# Editing an antibody Fv against a KTSC domain-containing protein

The target was a KTSC domain-containing protein from Ferrovibrio: MALTKLVMNPVKSSNLSAVGYDPESKTMRVEFNGGARHDYSGITPEQFTDFMSAESKGKHFHKNFRSRSSKPVRDTD

The starting Fv, numbered sequentially along each chain, was: VH: QVQLVESGGGSVQPGRSLRLSCEASGFTFSDDYMHWVRQPPGKGLEWVSSINIDGDGTAYADSVKGRFTISRDNARNSLYLQMNSLRLEDTAFYYCAKEDDLDPDDFDQSLYWGQGTLVTVSS VL: QSVLTQPPSASGTPGQRVTISCSGSSSNKEIGNIYWYQQLPGTAPKLLIYRNNKRPSGVPDRFSGSRSGTSASLAISGLRSEDEADYYCAAGASPPSMEIVFGTGTKVTVL

Modelled complex:
Amino acid sequence: MALTKLVMNPVKSSNLSAVGYDPESKTMRVEFNGGARHDYSGITPEQFTDFMSAESKGKHFHKNFRSRSSKPVRDTD
Amino acid sequence: QVQLVESGGGSVQPGRSLRLSCEASGFTFSDDYMHWVRQPPGKGLEWVSSINIDGDGTAYADSVKGRFTISRDNARNSLYLQMNSLRLEDTAFYYCAKEDDLDPDDFDQSLYWGQGTLVTVSS
Amino acid sequence: QSVLTQPPSASGTPGQRVTISCSGSSSNKEIGNIYWYQQLPGTAPKLLIYRNNKRPSGVPDRFSGSRSGTSASLAISGLRSEDEADYYCAAGASPPSMEIVFGTGTKVTVL
Repeated sequence: MALTKLVMNPVKSSNLSAVGYDPESKTMRVEFNGGARHDYSGITPEQFTDFMSAESKGKHFHKNFRSRSSKPVRDTD
Repeated sequence: QVQLVESGGGSVQPGRSLRLSCEASGFTFSDDYMHWVRQPPGKGLEWVSSINIDGDGTAYADSVKGRFTISRDNARNSLYLQMNSLRLEDTAFYYCAKEDDLDPDDFDQSLYWGQGTLVTVSS
Repeated sequence: QSVLTQPPSASGTPGQRVTISCSGSSSNKEIGNIYWYQQLPGTAPKLLIYRNNKRPSGVPDRFSGSRSGTSASLAISGLRSEDEADYYCAAGASPPSMEIVFGTGTKVTVL
């Protein structure tokens, strides 16, 4: 799935810059501070809500998502 | 006090296997990503493998993929590296390392290192 | 194919300032945080600097790190004989990878 226009919400983190989510496809997109974007499949709305409610999004990402398979989002630049 | 103690190194012929162990103490082992990093004698550091906190997410350097298997036993505070089909170029000190997680607000990949165990592959 | 390049050696006399560079060899995709490790002869590496410029507890303030773009630097001011060691920079590979890329290493000699 390629949601090139998925709405990305900025986050405060020394590792992550933005996160987007599509509940229909259960796809979470993470943008890292270097500009790279990756899509994570099989993310439930509850998992996304827990992530966005975390005190540290960086620590939550590290614990719950970092080691999962992801798909790089194609960069057109 | 944090301690990481590697064992299982030795001298073997090419094509043989070794299993490295790392015994951890002084911290909650199950909270930390773990890594193996190697260093050929007199040479630089080379990342070998990583494992997440639950043991179900792993990564390997291309040079060892398919031959080495990282695993952990959180009940025993132990990290392992099964090394199969060993080659001359696998000769190195092998370090067990944990992520220190020093930042209270975000993750980081800072490492605390064990003292290493020597693997020598020679015919 | 991220490579972190360091000069193979650096030297100084006691009291001098020594600077070690660390730079990515590919495009500016290697913009993750930089870590520095000291390896004294015959010992395991020890963390000196994390997240570009932060010192863990117990590291003297004469060690400092800096970062500009894809280049990073470790400075040792007030050089002492016990600083004679190998120094490595490191960074995470392209996120979200768990791979750690190490610099090529710099041997510091105190004259």

Nothing was measured in a lab: all structures and outcomes were computed.

## Mutant 1: light I31S

Light I31S was predicted to come out level with the running best, the starting Fv. The isoleucine had grazed target G34, while serine hydrogen-bonded to the backbone of target N33. That bond brought no clear benefit, and the edit was dropped.

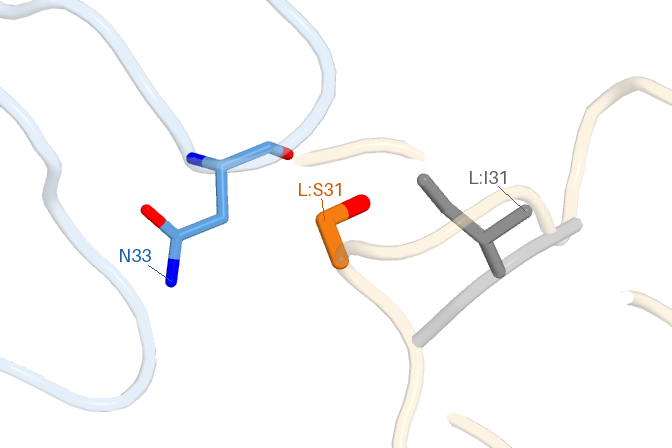
Light I31S beside target N33, with the old side chain gray, the new one orange and the target blue. Each close-up shows one of several predicted models, with close polar atoms joined by dashes; the text goes by what most predictions agree on, which may be fewer bonds.

## Mutant 2: heavy I53Y, light M98N

Modelling said heavy I53Y with light M98N weakened the interface, so neither was kept. Heavy I53 had rested against target K63, whereas tyrosine lay against target S67. Light N98 traded methionine's packing on target S67 for a hydrogen bond to target R66. Either edit could have been responsible.

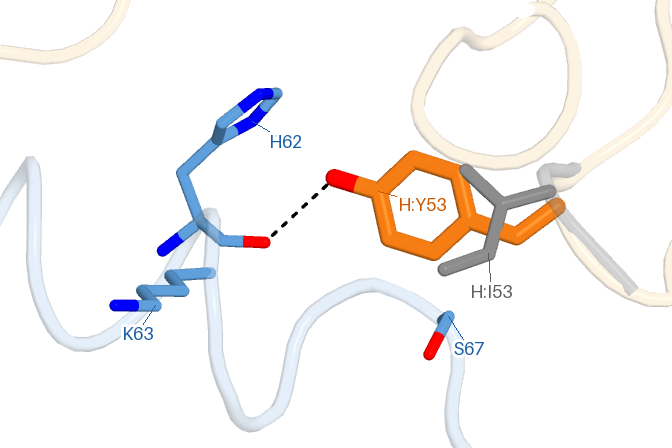
Heavy I53Y with target H62, K63 and S67.

## Mutant 3: light K29R, light M98W

The light K29R and M98W mutant was modelled as equivalent to the running best and was set aside. Light R29 brushed target G34, where lysine had made no lasting contact. Tryptophan left methionine's partner, target S67, for target F32, F61 and R66. Heavy D106 gained packing but lost its hydrogen bond to target N15, so gains and losses may have cancelled.

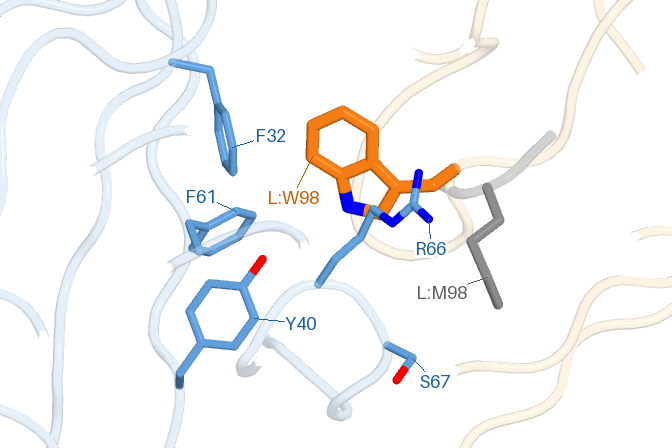
Light M98W with target F32, F61, R66 and S67.

## Mutant 4: heavy N52P, heavy G57L

Here heavy N52P with G57L kept predicted binding steady, and neither was retained. Proline still sat against target S67 but lacked asparagine's hydrogen bond to it. Leucine reached target R68 and S69, where glycine had only skimmed S67, perhaps offsetting that loss.

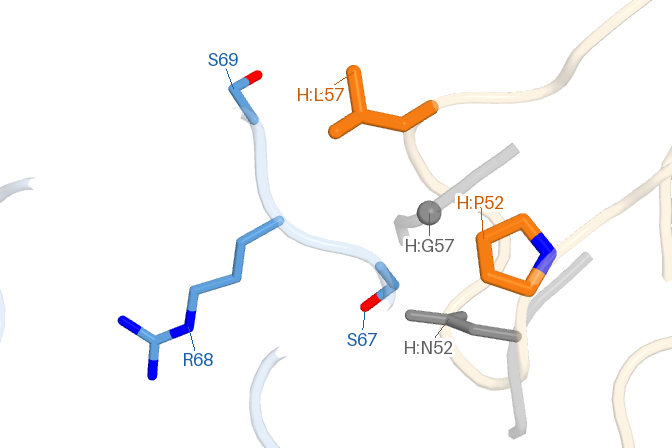
Heavy G57L and N52P with target S67, R68 and S69.

## Mutant 5: heavy D100N, heavy Q109R

Heavy D100N with Q109R was predicted to come out ahead, and became the running best. Heavy position 100 had no stable target contact before or after. Heavy Q109 had grazed target R66, and arginine put a like charge beside it, which is normally unfavorable.

These contacts did not explain the gain. It may have been indirect, since heavy D106 settled against target S13 and N15, and light N33 gained a hydrogen bond to target S14.

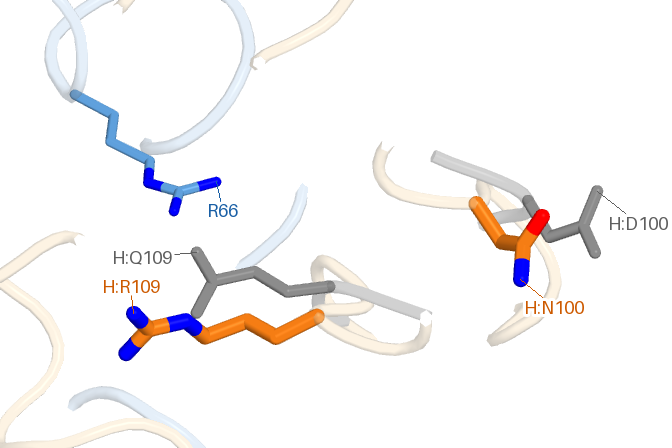
Heavy Q109R and D100N with target R66.

## Mutant 6: light P96A

Modelling said light P96A strengthened the interface, and it was carried forward. Both proline and alanine lay against target F32 and H38. Elsewhere, heavy Y33 moved its hydrogen bond from the backbone of target R66 to that of H62, and heavy I53 shifted from target S67 to K63. Removing the rigid ring may have let the Fv seat better.

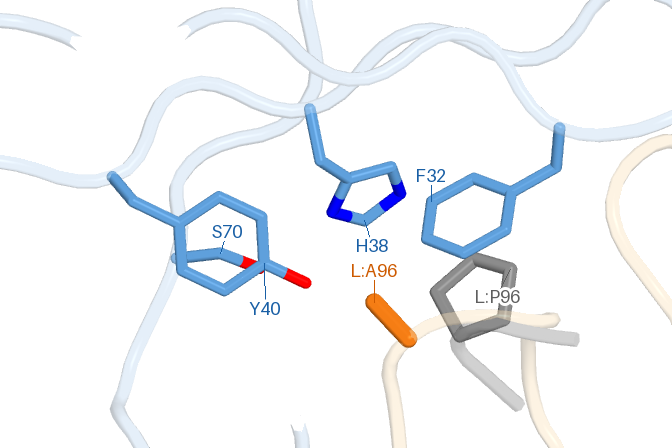
Light P96A with target F32, H38, Y40 and S70.

## Mutant 7: heavy F107I

Heavy F107I behaved as a poorer binder in the prediction and was discarded. Phenylalanine had nestled among target N15, G58, F61, H62 and R66, with its backbone hydrogen-bonded to N15. Isoleucine kept only the packing on target F61 and H62. A shorter, branched side chain probably could not fill the ring's space.

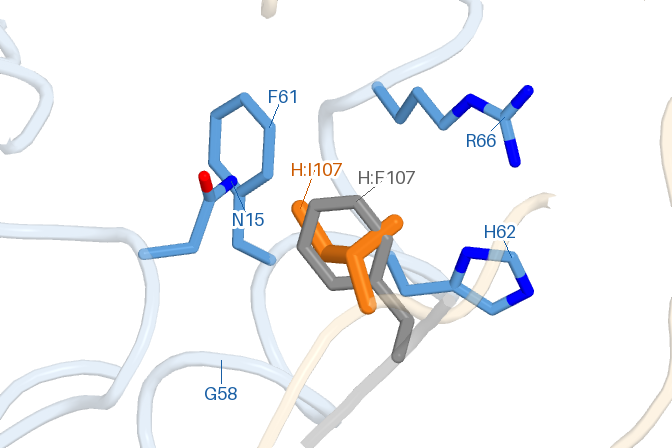
Heavy F107I with target N15, G58, F61, H62 and R66.

## Mutant 8: heavy Y33M

Here heavy Y33M lowered predicted binding, so tyrosine stayed. It had leaned on target H62 and R66 and hydrogen-bonded to the H62 backbone. Methionine retained only the R66 contact, suggesting that the ring, the hydroxyl or both mattered.

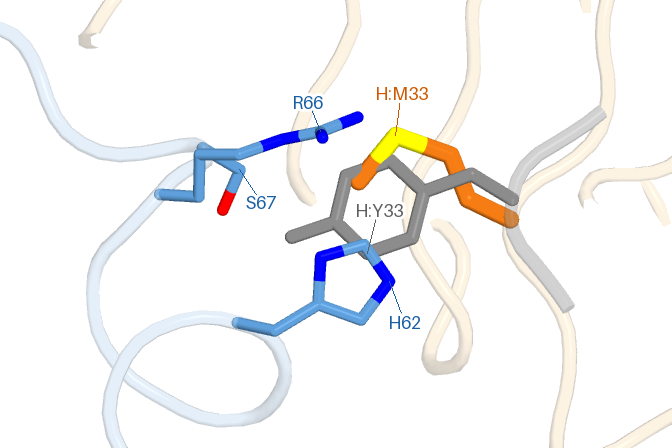
Heavy Y33M with target H62, R66 and S67.

## Mutant 9: heavy N52Y, heavy F107Y, light R51G

Heavy N52Y and F107Y with light R51G were predicted to fall behind the running best and were dropped. Heavy Y52 hydrogen-bonded to the backbone of target K63, replacing asparagine's bond to S67. Heavy Y107 gained a hydrogen bond to target R66 but stopped packing against F61 and R66. Light G51 lost arginine's faint contact with target S14. The cost could not be assigned to any one edit.

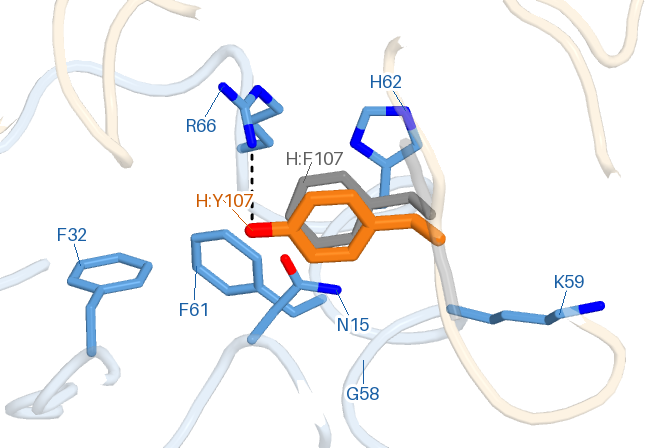
Heavy F107Y with target N15, F61, H62 and R66.

## Mutant 10: heavy P104L

Modelling said heavy P104L left the interface about as strong as before, and it was not adopted. Both residues hydrogen-bonded to target K59 through their own backbone, which probably explained the tolerance.

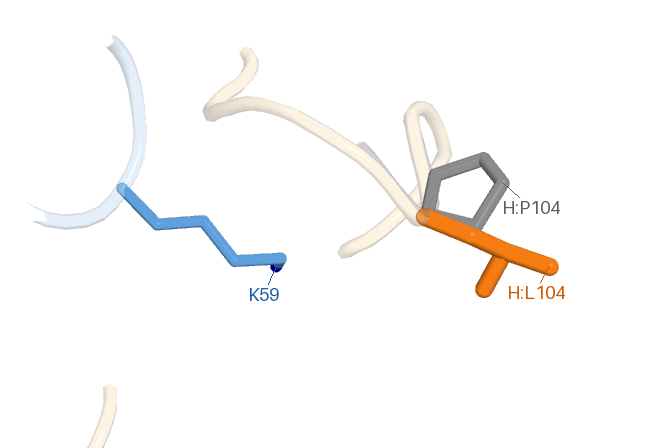
Heavy P104L with target K59.

## Mutant 11: heavy D106I

Heavy D106I was modelled as a compromised binder and was rejected. Aspartate had hydrogen-bonded to target S13, N15 and the S14 backbone. Isoleucine still touched target S14 and N15, but its nonpolar side chain could not replace those bonds, the likely cause of the decline. Neighboring heavy F107 also lost its backbone bond to target N15.

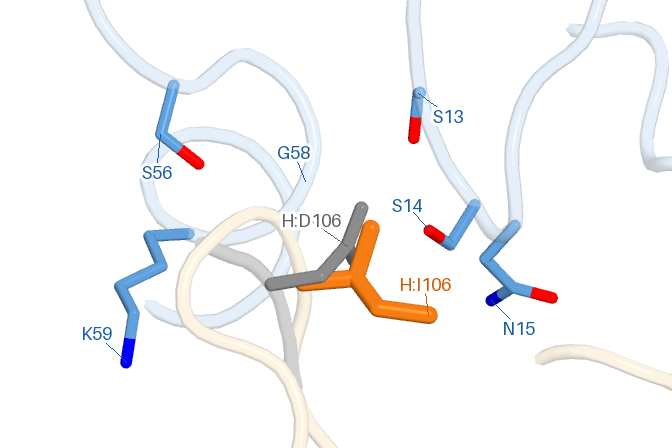
Heavy D106I with target S13, S14, N15 and G58.

## Mutant 12: heavy D101L, heavy D106G, light A96P

Here heavy D101L and D106G with light A96P lowered predicted binding, and none was kept. Heavy L101 lost a marginal contact with target K59. Heavy G106 gave up aspartate's hydrogen bonds and merely skimmed the surface. Light P96 added packing on target F61 and a backbone bond to target R66, but reversed an earlier favorable edit. The glycine and proline were both plausible contributors.

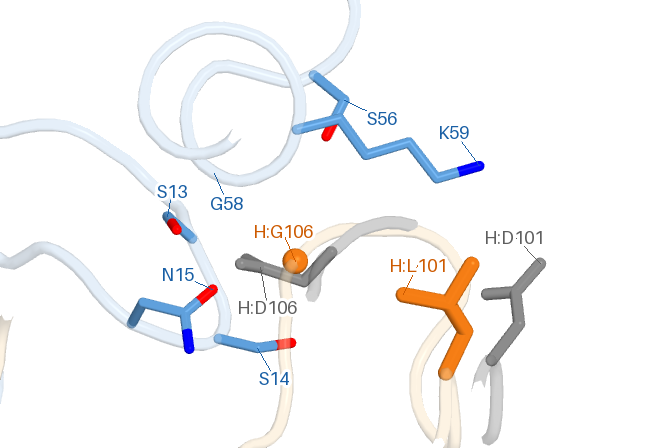
Heavy D106G and D101L with target S13, S14, N15 and K59.

## Mutant 13: heavy N52Y, heavy D106L

Heavy N52Y with D106L was predicted to finish far behind the running best and was discarded. Tyrosine again exchanged the hydrogen bond to target S67 for one to the K63 backbone. Leucine left the polar target S13–N15 loop for K59 and H62. Heavy D105 picked up bonds to target S13 and S14, apparently without making up the loss.

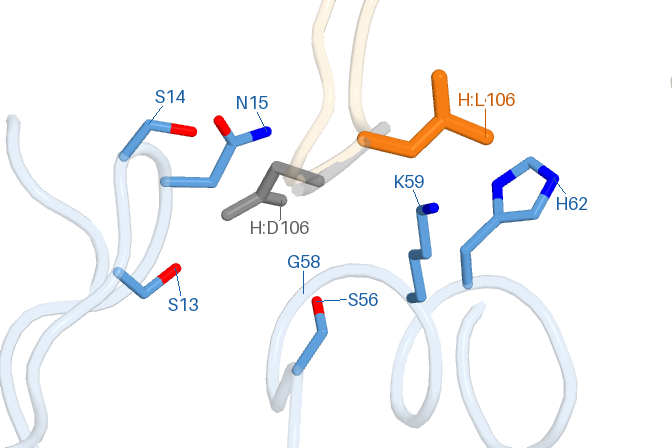
Heavy D106L with target S13, S14, N15, K59 and H62.

## Mutant 14: heavy P104G, heavy R109E, light K29T

Modelling said heavy P104G and R109E with light K29T strengthened the interface, and all were carried forward. Heavy G104 preserved the backbone bond to target K59, and light position 29 still made no lasting contact. Heavy E109 replaced the like-charge pairing with a salt bridge to target R66.

Heavy E99 lost its own bridge to target R66 and bonded to H62, while the light P95 and A96 backbones gained bonds to target R66. Charge reversal was an appealing explanation, but it was never tested alone.

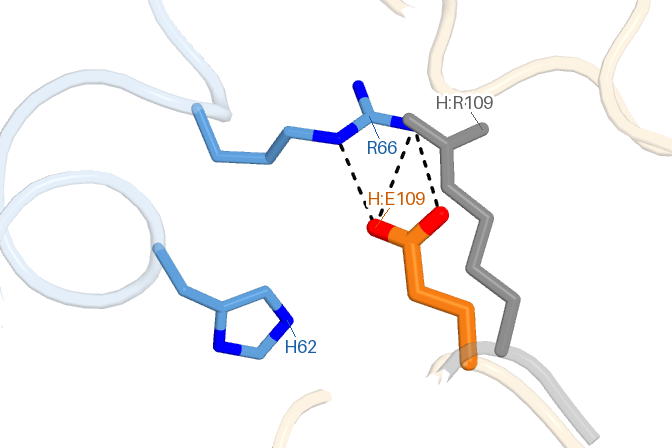
Heavy R109E with target H62 and R66.

## Mutant 15: heavy N52T

Heavy N52T behaved as a weaker binder in the prediction, so asparagine stayed. It had both hydrogen-bonded to and packed against target S67, which threonine hardly reached. Heavy Y33 also lost its contacts with target R66 and S67. Since proline had been tolerated without the hydrogen bond, albeit alongside heavy G57L, lost packing and the disturbed tyrosine may have mattered more.

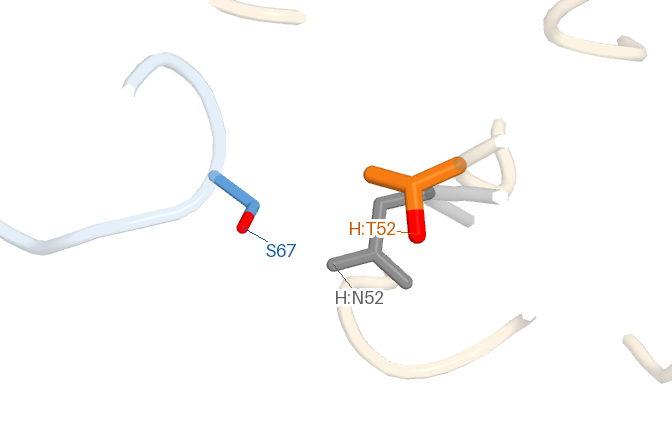
Heavy N52T with target S67.

## Mutant 16: heavy G104D, heavy F107N

Here heavy G104D with F107N lowered predicted binding, and both were dropped. Heavy D104 lost the backbone bond to target K59, only brushing it and S56. Heavy N107 kept just target H62 among phenylalanine's partners. This fitted the earlier cost of removing the ring, though the aspartate may also have contributed.

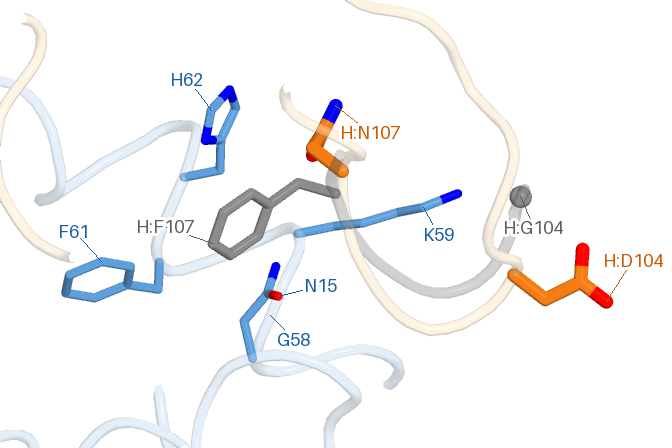
Heavy F107N and G104D with target N15, G58, K59, F61 and H62.

## The overall best design

Mutant 14 was the overall best, predicted to be far better than the start. It carried heavy D100N, P104G and Q109E (by way of arginine), plus light K29T and P96A.

Its sequence was: VH: QVQLVESGGGSVQPGRSLRLSCEASGFTFSDDYMHWVRQPPGKGLEWVSSINIDGDGTAYADSVKGRFTISRDNARNSLYLQMNSLRLEDTAFYYCAKENDLDGDDFDESLYWGQGTLVTVSS VL: QSVLTQPPSASGTPGQRVTISCSGSSSNTEIGNIYWYQQLPGTAPKLLIYRNNKRPSGVPDRFSGSRSGTSASLAISGLRSEDEADYYCAAGASPASMEIVFGTGTKVTVL

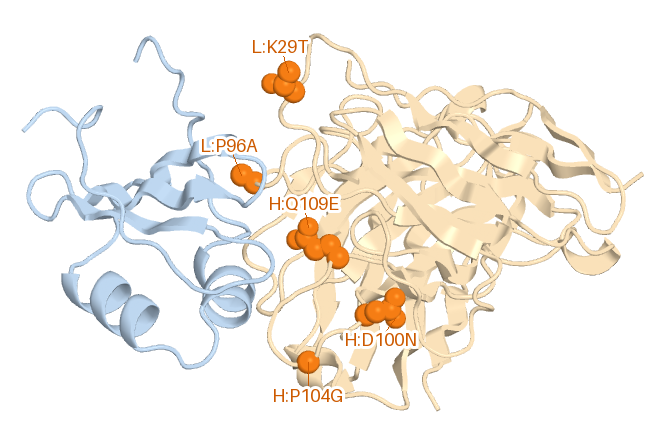
The final complex, with the target pale blue, the binder pale orange and side chains that differ from the start as orange spheres.

## What the predictions favored

The predictions favored a heavy CDR3 that paired polar bonding with aromatic packing. Heavy D106 supplied a carboxylate for the target S13–N15 loop, and heavy F107 laid a ring against target G58, F61 and H62 in the helix. Beyond that CDR, they preferred tyrosine at heavy 33 for target H62 and R66, and asparagine at heavy 52 for target S67.

Alanine was favored over proline at light 96, against target F32 and H38. Glutamate at heavy 109 appeared to suit target R66, though that evidence came from combined edits. Heavy 104 accepted proline, leucine or glycine, each keeping the backbone bond to target K59.

The predictions argued against nonpolar residues or glycine at heavy 106, losing the ring at heavy 107, methionine at heavy 33 and threonine at heavy 52. Bulkier side chains at light 98 or heavy 57 added contacts, but the mutants carrying them showed no predicted gain.